Antibody side chains against a Carnobacterium minor capsid protein

How can one antibody surface satisfy greasy side chains, charged groups and exposed backbone at once? This site on the minor capsid protein from Carnobacterium offers all of them, spread over a helix and the neighbouring strands and loops. Covering nonpolar surface is generally favorable, but any polar group buried along with it needs a partner to replace the water it loses.

Target sequence: MDFYESLSKFLTDNLVLTSINDRILFEPSFNNDKDISILDAPSSNDSRYYNTDTTYHLVVQILVKNTNQHTAYQESMQIYQLLDMLPIMKDGKLLTIKSENSSFIFNSSEGYTLPRKIEKTEHDAYIYSMLIKASILIKK

Starting antibody Fv: VH: EVQLVQSGAEVKKPGASVKVSCKASGYTFTDYIIHWVRQAPGQGLEWIGGIVIYYDYKIYRRKFQGRVTMTADTSTSTVYMELSSLRSEDTAVYYCAREDDFYLDYWGQGTLVTVSS VL: DVQVTQSPSSLSASVGDRVTITCRSSQSLLVLGLKNALSWYLHKPGKAPQLLIYEASKRASGVPDRFSGSGSGTDFTLTISSLQPEDFATYYCMQDYFSPSTFGQGTKVEIK

Folding the sequences together gives this model.
Amino acid sequence: MDFYESLSKFLTDNLVLTSINDRILFEPSFNNDKDISILDAPSSNDSRYYNTDTTYHLVVQILVKNTNQHTAYQESMQIYQLLDMLPIMKDGKLLTIKSENSSFIFNSSEGYTLPRKIEKTEHDAYIYSMLIKASILIKK
Amino acid sequence: EVQLVQSGAEVKKPGASVKVSCKASGYTFTDYIIHWVRQAPGQGLEWIGGIVIYYDYKIYRRKFQGRVTMTADTSTSTVYMELSSLRSEDTAVYYCAREDDFYLDYWGQGTLVTVSS
Amino acid sequence: DVQVTQSPSSLSASVGDRVTITCRSSQSLLVLGLKNALSWYLHKPGKAPQLLIYEASKRASGVPDRFSGSGSGTDFTLTISSLQPEDFATYYCMQDYFSPSTFGQGTKVEIK
């Protein structure tokens, strides 16, 4: 199931994110002066459909790290605002997250924790953290 | 000195709307989030919603979605909360509060809204 | 929604008593292993709520040292080491990490 990769592509397709070093990471940033990371966070599997399909409720953590505090906050809020209302009609097209390998169907996403500054790192970079809730359908 | 000064008490009939103001001073208004919290008689504190001033971004508790509107006027450093379709259970003291990090450090004095037939 | 649940709902105490109030969160409030997004407030009728403790354990400016907070993750405690006459009030914990922000139901501290 390629949700994190699909989310990463969705963000880079729809936003200009200067806090990306080479790619969005799926691990915490180490030693770099900027990065964006998508990480696991607590989630629950609190419903299932009758026909073997499973609805999963995911909570993902997104971190924006940048030595420029305004950029870290601005880009974190752009990500948050984009994900808070999905899916949405934009310019006559349905804006949604799509699996590249058809392993899931995206139902919705919404903000769970607003971007907030967690700390300034030892390398003078600022980290903003947010949590996003997503609902996806996984097919067997 | 950080201050949040709210508008005066209101008496309303069921079905009406109320708009409470919260004027901020003593700090950079756009750098903070403003929350609205109420307390009905005999009840605890209840979060209504908040507004990220810089981005004009509003979050409302689901219970109030569709009845509450929060706005900000940066030229006067004032936040407004409007609650429509008032019911008797909306009788409460309404507070604005400033968020610093993960806590509410300064509070307005409160505005009593009474909804009676 | 993330719930914070206080215990007890009310208590009776005398001046000089040690008072302990607990707050339990349905989700961990320890942000990135660094700080707890839990705060404690004192509220008296006719007055605005007053911040007592932030980040689970830090006293707000002007708050007497008889007030202390402890705990991490999901379990938190407010302690008043020697209750004073002005401490009879309702106390609330609040989490402000998850949307929507939520308050505990309150603990009323009454004179015995």
């Amino acid at each position: 199931m390629d949700f994190y990769e699909s989310l990463s592509k969705f963000l880079t397709d729809n936003l200009v994110l200067t806090s990306i070093n080479d790619r969005i990471l799926f691990e915490p940033s180490f030693n770099n002066d900027k990065d964006i990371s998508i990480l696991d966070a607590p989630s629950s599997n609190d419903s299932r459909y009758y026909n073997t399909d499973t609805t999963y409720h995911l909570v993902v953590q997104i971190l924006v790290k940048n030595t420029n505090q305004h950029t870290a906050y601005q880009e974190s809020m752009q990500i948050y605002q984009l994900l808070d209302m999905l899916p949405i009609m934009k310019d006559g097209k349905l804006l949604t997250i799509k699996s590249e390998n058809s392993s899931f169907i995206f139902n919705s996403s919404e903000g769970y924790t607003l971007p907030r500054k967690i700390e300034k790192t030892e390398h003078d970079a600022y980290i903003y953290s947010m949590l996003i809730k997503a609902s996806i359908l996984i097919k067997k | 000195e950080v201050q949040l000064v709210q508008s005066g008490a209101e008496v309303k009939k069921p079905g009406a709307s109320v708009k409470v103001s919260c004027k901020a001073s003593g700090y950079t208004f756009t750098d903070y989030i403003i929350h609205w919290v109420r307390q009905a008689p005999g009840q605890g504190l209840e979060w209504i919603g908040g507004i990220v001033i810089y981005y004009d971004y509003k979050i409302y508790r689901r219970k109030f979605q569709g009845r509450v509107t929060m706005t900000a006027d940066t030229s006067t450093s004032t936040v407004y909360m409007e609650l429509s379709s008032l019911r008797s259970e909306d009788t409460a003291v309404y507070y604005c509060a400033r968020e610093d990090d993960f806590y509410l450090d300064y509070w307005g004095q409160g505005t009593l809204v009474t909804v009676s037939s | 929604d993330v719930q914070v649940t206080q215990s007890p709902s009310s208590l009776s105490a005398s001046v000089g008593d040690r008072v302990t109030i607990t707050c339990r969160s349905s989700q961990s409030l320890l942000v990135l292993g660094l700080k707890n997004a839990l705060s404690w407030y004192l509220h008296k009728p006719g007055k605005a709520p007053q911040l007592l403790i932030y980040e689970a354990s830090k006293r707000a400016s002007g708050v007497p040292d008889r007030f202390s907070g402890s705990g991490s993750g999901t379990d938190f405690t407010l302690t008043i080491s020697s209750l004073q006459p002005e401490d009879f009030a309702t106390y609330y914990c609040m989490q402000d990490y998850f949307s929507p922000s939520t308050f505990g139901q309150g603990t009323k501290v009454e004179i015995k």

Every structure and binding effect here is computed with a predictive model, not measured. Binder residues carry H: for the heavy chain or L: for the light chain, target residues have no prefix, and numbering runs sequentially along each chain.

At the start, CDR-H2 lies against the helix from His70 to Gln81 and reaches the loop residues Asp84 and Leu114. CDR-L3 follows Tyr112 and Thr113, CDR-L1 covers Ile118, and CDR-H3 meets CDR-L3 at Arg116. Each step compares a variant with the working design, the best one so far.

Step 1. What does L:Tyr97Ser do in CDR-L3?

Prediction: It underperforms in silico and is set aside. The tyrosine rests against Thr113 and makes a backbone hydrogen bond with Arg116, whereas the serine variant cannot be placed reliably on the target. Serine has the same backbone, so the ring may help hold this segment in position.

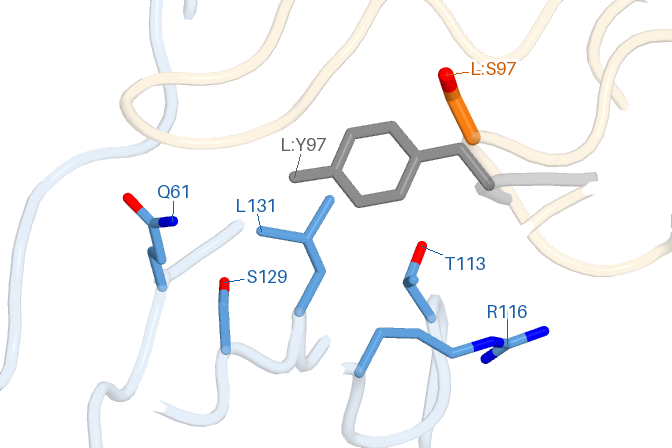
L:Tyr97Ser, with the old side chain in gray, the new one in orange and target residues, including Thr113 and Arg116, in blue. In every panel, a dashed line is a polar contact in that particular model; the text goes by what most predictions agree on, which may be fewer bonds.

Step 2. How does H:Tyr55Phe, which removes a hydroxyl from CDR-H2, fare?

Prediction: It comes out ahead and enters the working design. Phenylalanine keeps the tyrosine's contacts with Tyr73 and Met77 and adds Gln74. The hydroxyl has no evident hydrogen-bond partner on the target, so a plain ring probably settles against the helix at a lower cost in shed water.

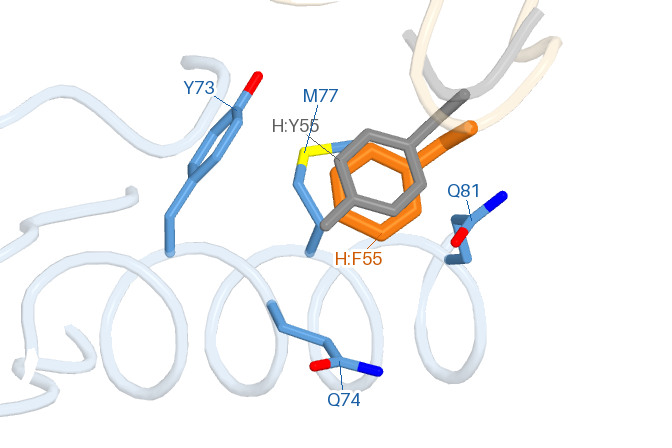
H:Tyr55Phe beside Tyr73, Gln74, Met77 and Gln81.

Step 3. What about the opposite exchange in CDR-H3, H:Phe102Tyr?

Prediction: The two designs are about level, and phenylalanine stays. Either ring lies against Arg116, suggesting that the hydroxyl matters little. H:Tyr54 gains a hydrogen bond to Gln74 and H:Asp101 a backbone hydrogen bond with Arg116, without a net predicted benefit.

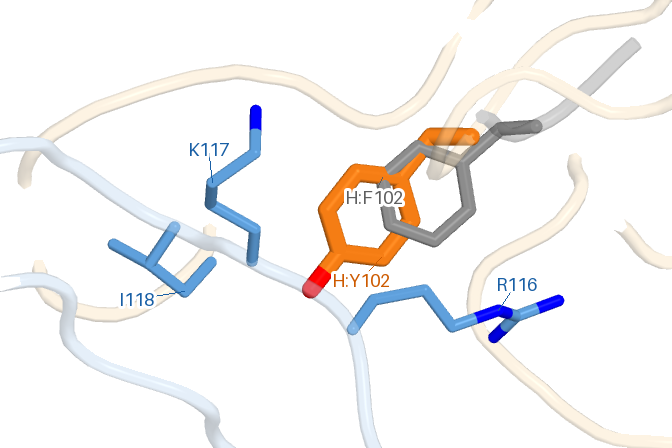
H:Phe102Tyr with Arg116, Lys117 and Ile118.

Step 4. What follows when L:Phe98Leu replaces a CDR-L3 ring with a branched chain?

Prediction: There is essentially no change, so the working design keeps L:Phe98. Leucine covers Tyr112 and Thr113 as phenylalanine does, while a few heavy-chain contacts shift. Nonpolar bulk appears sufficient here, aromatic or not.

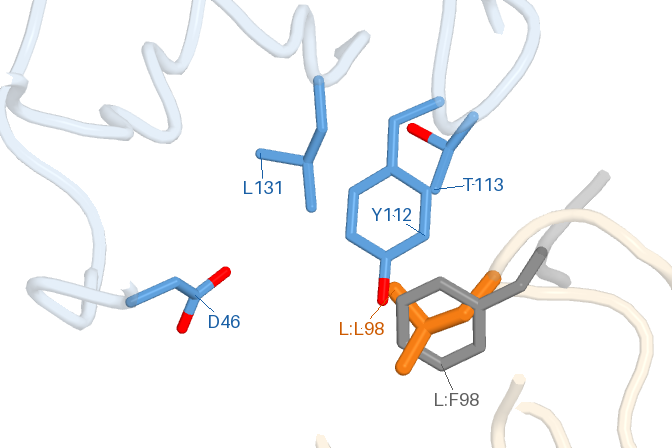
L:Phe98Leu near Tyr112, Thr113 and Leu131.

Step 5. How does an acid in CDR-H3, H:Phe102Asp, compare?

Prediction: It brings a large predicted loss and is dropped. The ring lies against Arg116, but with aspartate the complex has no trustworthy arrangement. Although an acid seems a natural partner for arginine, H:Glu99 and L:Asp96 already pair with this one. More negative charge may crowd them while removing useful cover.

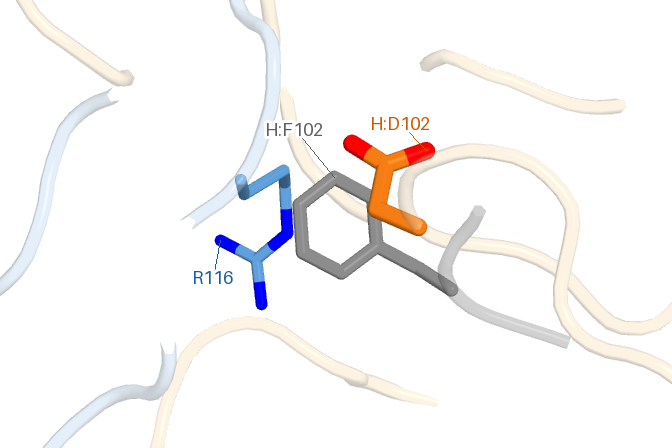
H:Phe102Asp next to Arg116.

Step 6. What is the effect of H:Tyr57Met in CDR-H2?

Prediction: The variant comes out behind, and tyrosine remains. Tyrosine spans Met77, Tyr80, Gln81 and Leu114 and hydrogen-bonds to Asp84; methionine retains only Tyr80 and Gln81. Its neighbours find other helix contacts, but H:Phe55 leaves Tyr73. A broad ring with a polar tip seems better suited to joining the helix to the adjacent loops.

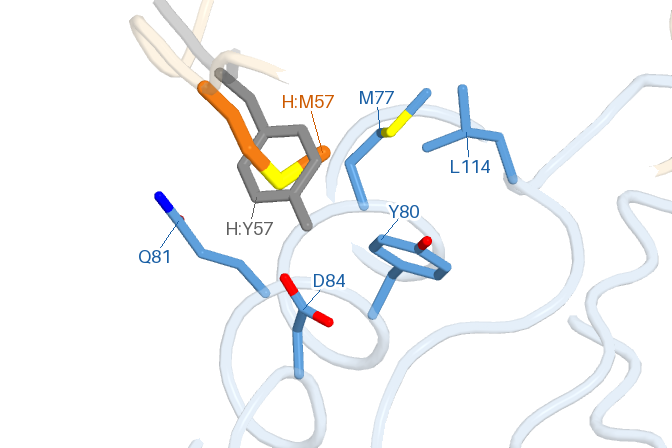
H:Tyr57Met among Met77, Tyr80, Gln81, Asp84 and Leu114.

Step 7. What comes of H:Ile34Met + H:Asp101Glu, in CDR-H1 and CDR-H3?

Prediction: The pair outperforms the working design in silico, and both are carried forward. Neither residue at H:34 touches the target consistently. At H:101, aspartate only grazes Arg116 and Lys117, whereas the longer glutamate lies against Lys117 and hydrogen-bonds to its backbone. H:Phe102 and L:Val31 also pick up contact with Ile118. Extra reach is a plausible explanation, but neither substitution is tested alone.

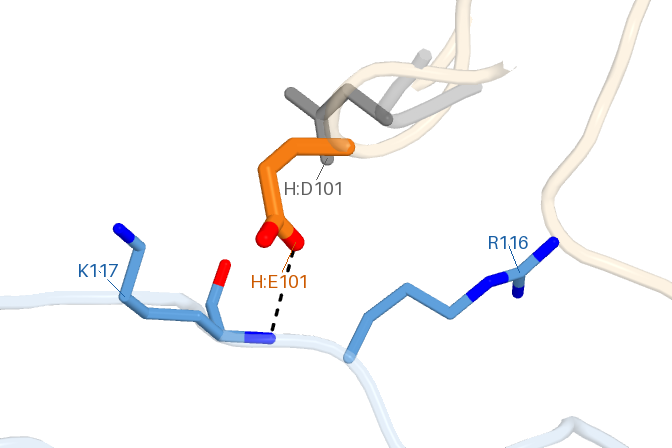
H:Asp101Glu beside Arg116 and Lys117.

Step 8. Where does H:Phe102Ala leave the design?

Prediction: It falls behind and is not kept. The ring now contacts both Arg116 and Ile118, while alanine scarcely reaches the arginine. The salt bridge from L:Asp96 to Arg116 also disappears, along with packing by H:Glu101 and L:Val31, so the ring probably supports its neighbours too.

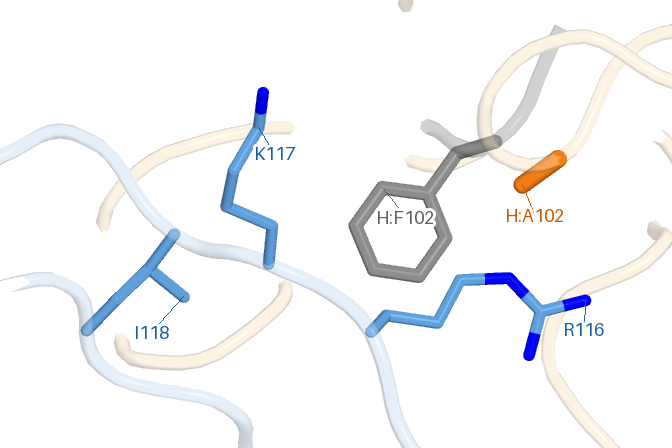
H:Phe102Ala with Arg116, Lys117 and Ile118.

Step 9. What happens when H:Tyr54Arg puts a positive charge in CDR-H2?

Prediction: The result is a gain in silico, and arginine joins the working design. Where tyrosine simply touches His70, arginine hydrogen-bonds to it and lies along Tyr73. Elsewhere, L:Leu34 meets Glu119. A long, flexible chain ending in hydrogen-bond donors may suit this partly polar end of the helix.

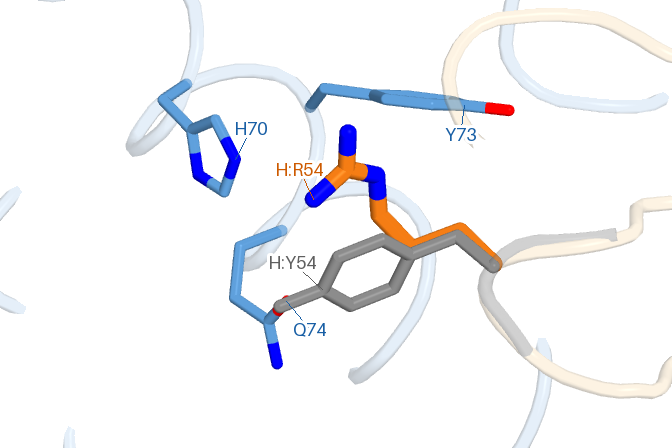
H:Tyr54Arg near His70, Tyr73 and Gln74.

Step 10. How does the design respond to H:Glu99Ser in CDR-H3?

Prediction: It underperforms by a wide margin, so glutamate stays. The salt bridge to Arg116 vanishes, and serine finds no lasting contact with the target. A new backbone hydrogen bond between H:Glu101 and Arg116 does not compensate, which points to the importance of a well-placed negative charge.

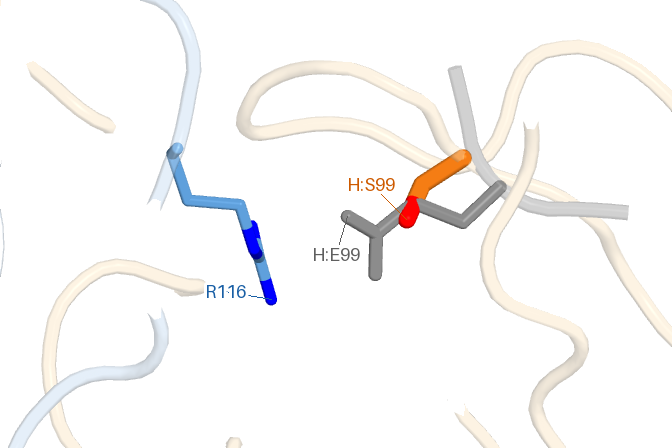
H:Glu99Ser next to Arg116.

Step 11. What does a small polar residue in CDR-H2, H:Val52Ser, change?

Prediction: The predicted loss is large, and valine is retained. Valine sits against Leu114, while the serine variant's placement is too uncertain to read contacts from. Removing a snug nonpolar match for that leucine is the likely cost.

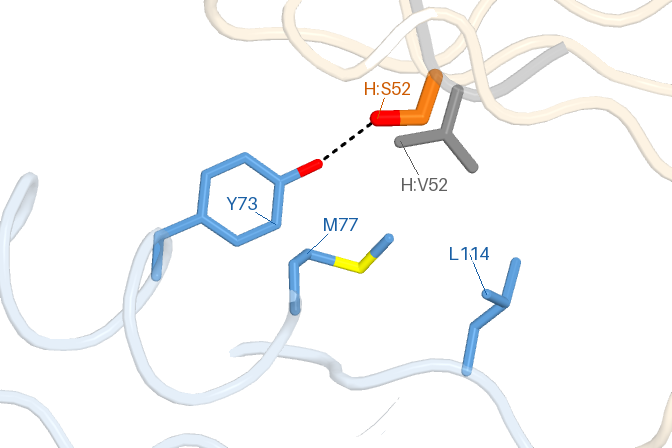
H:Val52Ser with Tyr73, Met77 and Leu114.

Step 12. How does L:Ser99Asn fare in CDR-L3?

Prediction: Asparagine comes out ahead and is adopted. It preserves serine's backbone-to-backbone hydrogen bond with Tyr112, packs against that residue, and adds hydrogen bonds to its backbone and to Tyr80. H:Tyr57 now bonds to Tyr80 as well. An amide can both donate and accept, which probably lets it link strand and helix in one polar network.

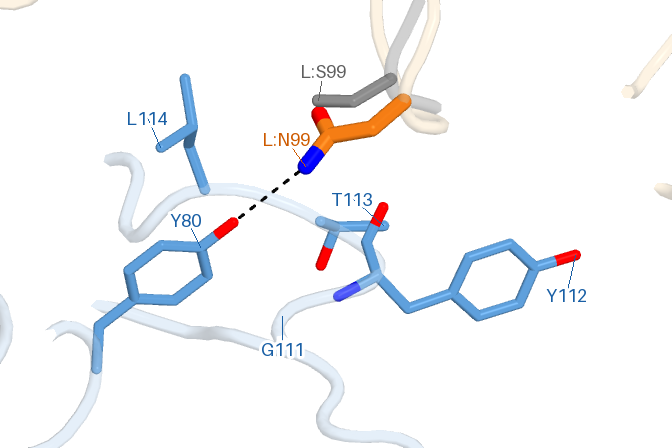
L:Ser99Asn among Tyr80, Gly111, Tyr112, Thr113 and Leu114.

Step 13. What results from H:Val52Lys + H:Phe102Leu, in CDR-H2 and CDR-H3?

Prediction: Together they underperform in silico, and neither is kept. Lysine trades valine's Leu114 contact for Tyr73 and Met77, including a hydrogen bond to Tyr73. Leucine holds Arg116 but misses Ile118. The hydrogen bonds from L:Tyr97 to Arg116 and from L:Asn99 to Tyr80 also go. The new helix contacts apparently fail to repay these losses, though the share of each substitution is unknown.

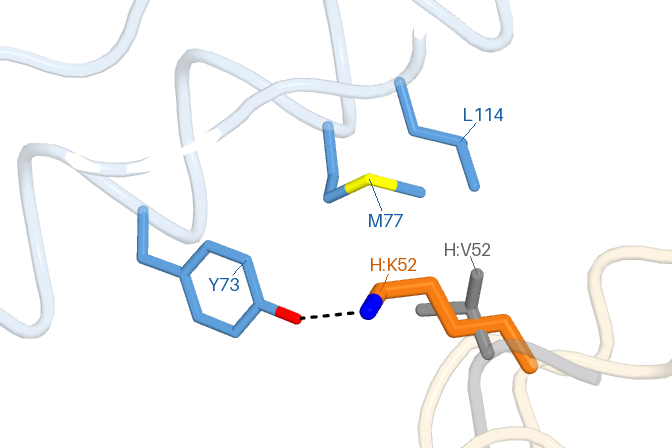
H:Val52Lys beside Tyr73, Met77 and Leu114.

Step 14. What does L:Lys35Trp do in CDR-L1?

Prediction: It comes out far behind and is discarded. Both side chains touch Ile118, but only lysine hydrogen-bonds to its backbone. With tryptophan, H:Phe102 and L:Val31 also lose Ile118, and H:Tyr57 loses its bond to Tyr80. The bulky ring may displace neighbours while failing to replace lysine's polar tip.

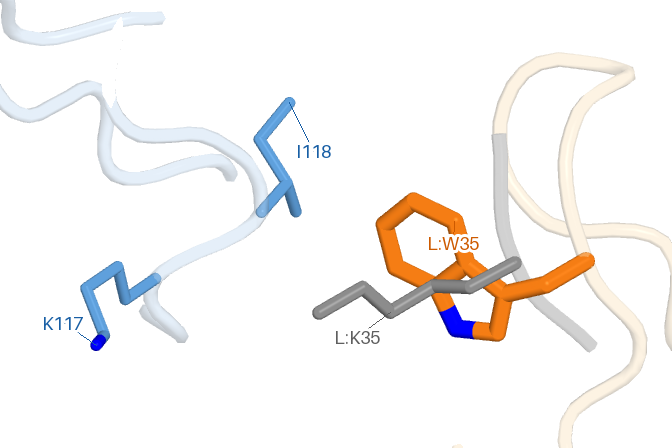
L:Lys35Trp near Lys117 and Ile118.

Step 15. How does an amide in CDR-H2, H:Phe55Gln, compare with the ring?

Prediction: A large loss in silico leaves the working design unchanged. Of the ring's partners Tyr73, Gln74 and Met77, glutamine keeps only Met77. Even the CDR-L1 contact with Glu119 and hydrogen bond to Ile118 lapse, suggesting that the ring helps seat the whole antibody.

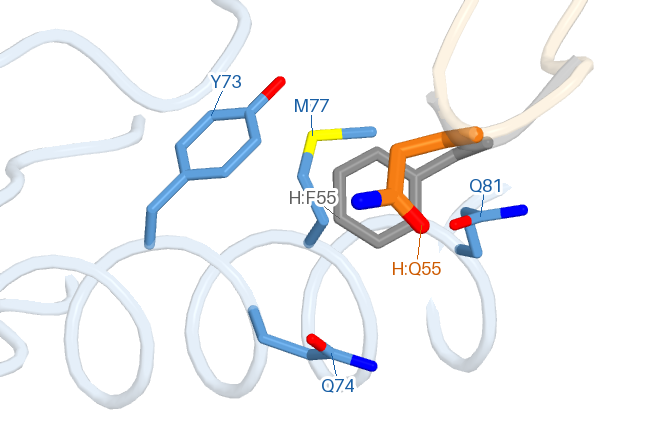
H:Phe55Gln with Tyr73, Gln74, Met77 and Gln81.

Step 16. And a flexible nonpolar chain at the same position, H:Phe55Met?

Prediction: This variant also underperforms heavily and is set aside. Methionine likewise reaches only Met77, while H:Phe102 and L:Val31 slip off Ile118. Nonpolar character alone seems insufficient; the flat, rigid shape of the ring probably matters.

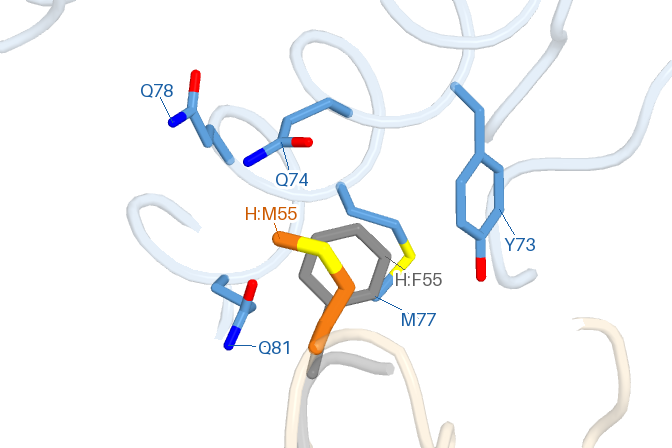
H:Phe55Met beside Tyr73, Gln74, Met77, Gln78 and Gln81.

Step 17. What follows from H:Phe55Thr + L:Phe98Met, in CDR-H2 and CDR-L3?

Prediction: The pair falls far behind, and both phenylalanines stay. H:Phe55 covers the helix and L:Phe98 covers Tyr112 and Thr113, but the variant yields no dependable model of the complex. Earlier steps make H:55 the likelier cause, since L:98 tolerates leucine, although this comparison cannot separate them.

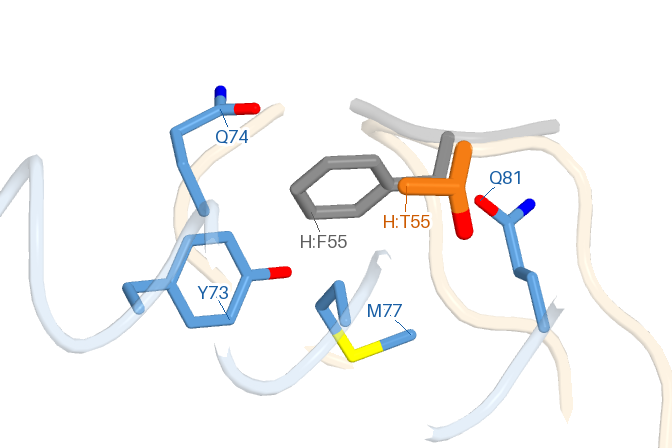
H:Phe55Thr near Tyr73, Gln74, Met77 and Gln81.

The best design overall is the one from step 12, carrying H:Ile34Met + H:Tyr54Arg + H:Tyr55Phe + H:Asp101Glu + L:Ser99Asn. It comes out far ahead of the start in the prediction, and its interface is modelled with confidence.

Final sequence: VH: EVQLVQSGAEVKKPGASVKVSCKASGYTFTDYIMHWVRQAPGQGLEWIGGIVIRFDYKIYRRKFQGRVTMTADTSTSTVYMELSSLRSEDTAVYYCAREDEFYLDYWGQGTLVTVSS VL: DVQVTQSPSSLSASVGDRVTITCRSSQSLLVLGLKNALSWYLHKPGKAPQLLIYEASKRASGVPDRFSGSGSGTDFTLTISSLQPEDFATYYCMQDYFNPSTFGQGTKVEIK

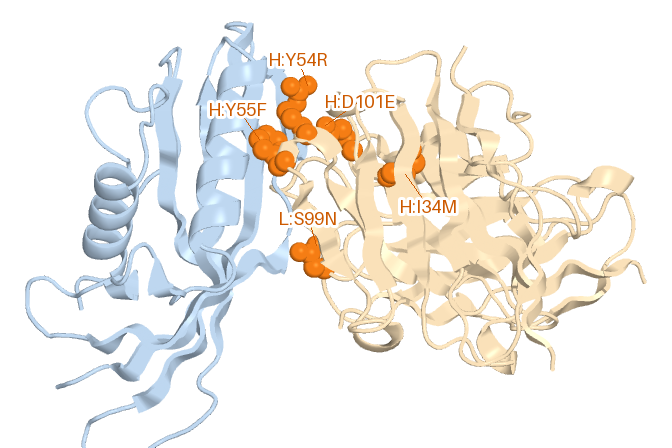
The whole final complex, with the target in pale blue, the binder in pale orange and the side chains that differ from the start as orange spheres.

What, then, does this target want from a binder? Along the helix and nearby loops, the predictions favor a plain aromatic ring at H:55, a tyrosine at H:57 that reaches Tyr80 and Asp84, and a compact nonpolar residue at H:52 against Leu114. Arginine is preferred to tyrosine at H:54, although its contacts do not persist in the final model.

Around Arg116, they favor an acid at H:99, working alongside L:Asp96, with aromatic rings at H:102 and L:97. Exposed target backbone is best met by polar side chains with enough reach: asparagine at L:99 for Tyr112, lysine at L:35 for Ile118, and possibly glutamate at H:101 for Lys117, which is tested only together with H:Met34. Either phenylalanine or leucine serves at L:98.

The predictions argue against giving up the rings at H:55, H:57, H:102 or L:97, shrinking H:52 or H:99 to serine, adding an acid at H:102, and putting tryptophan in place of the lysine at L:35.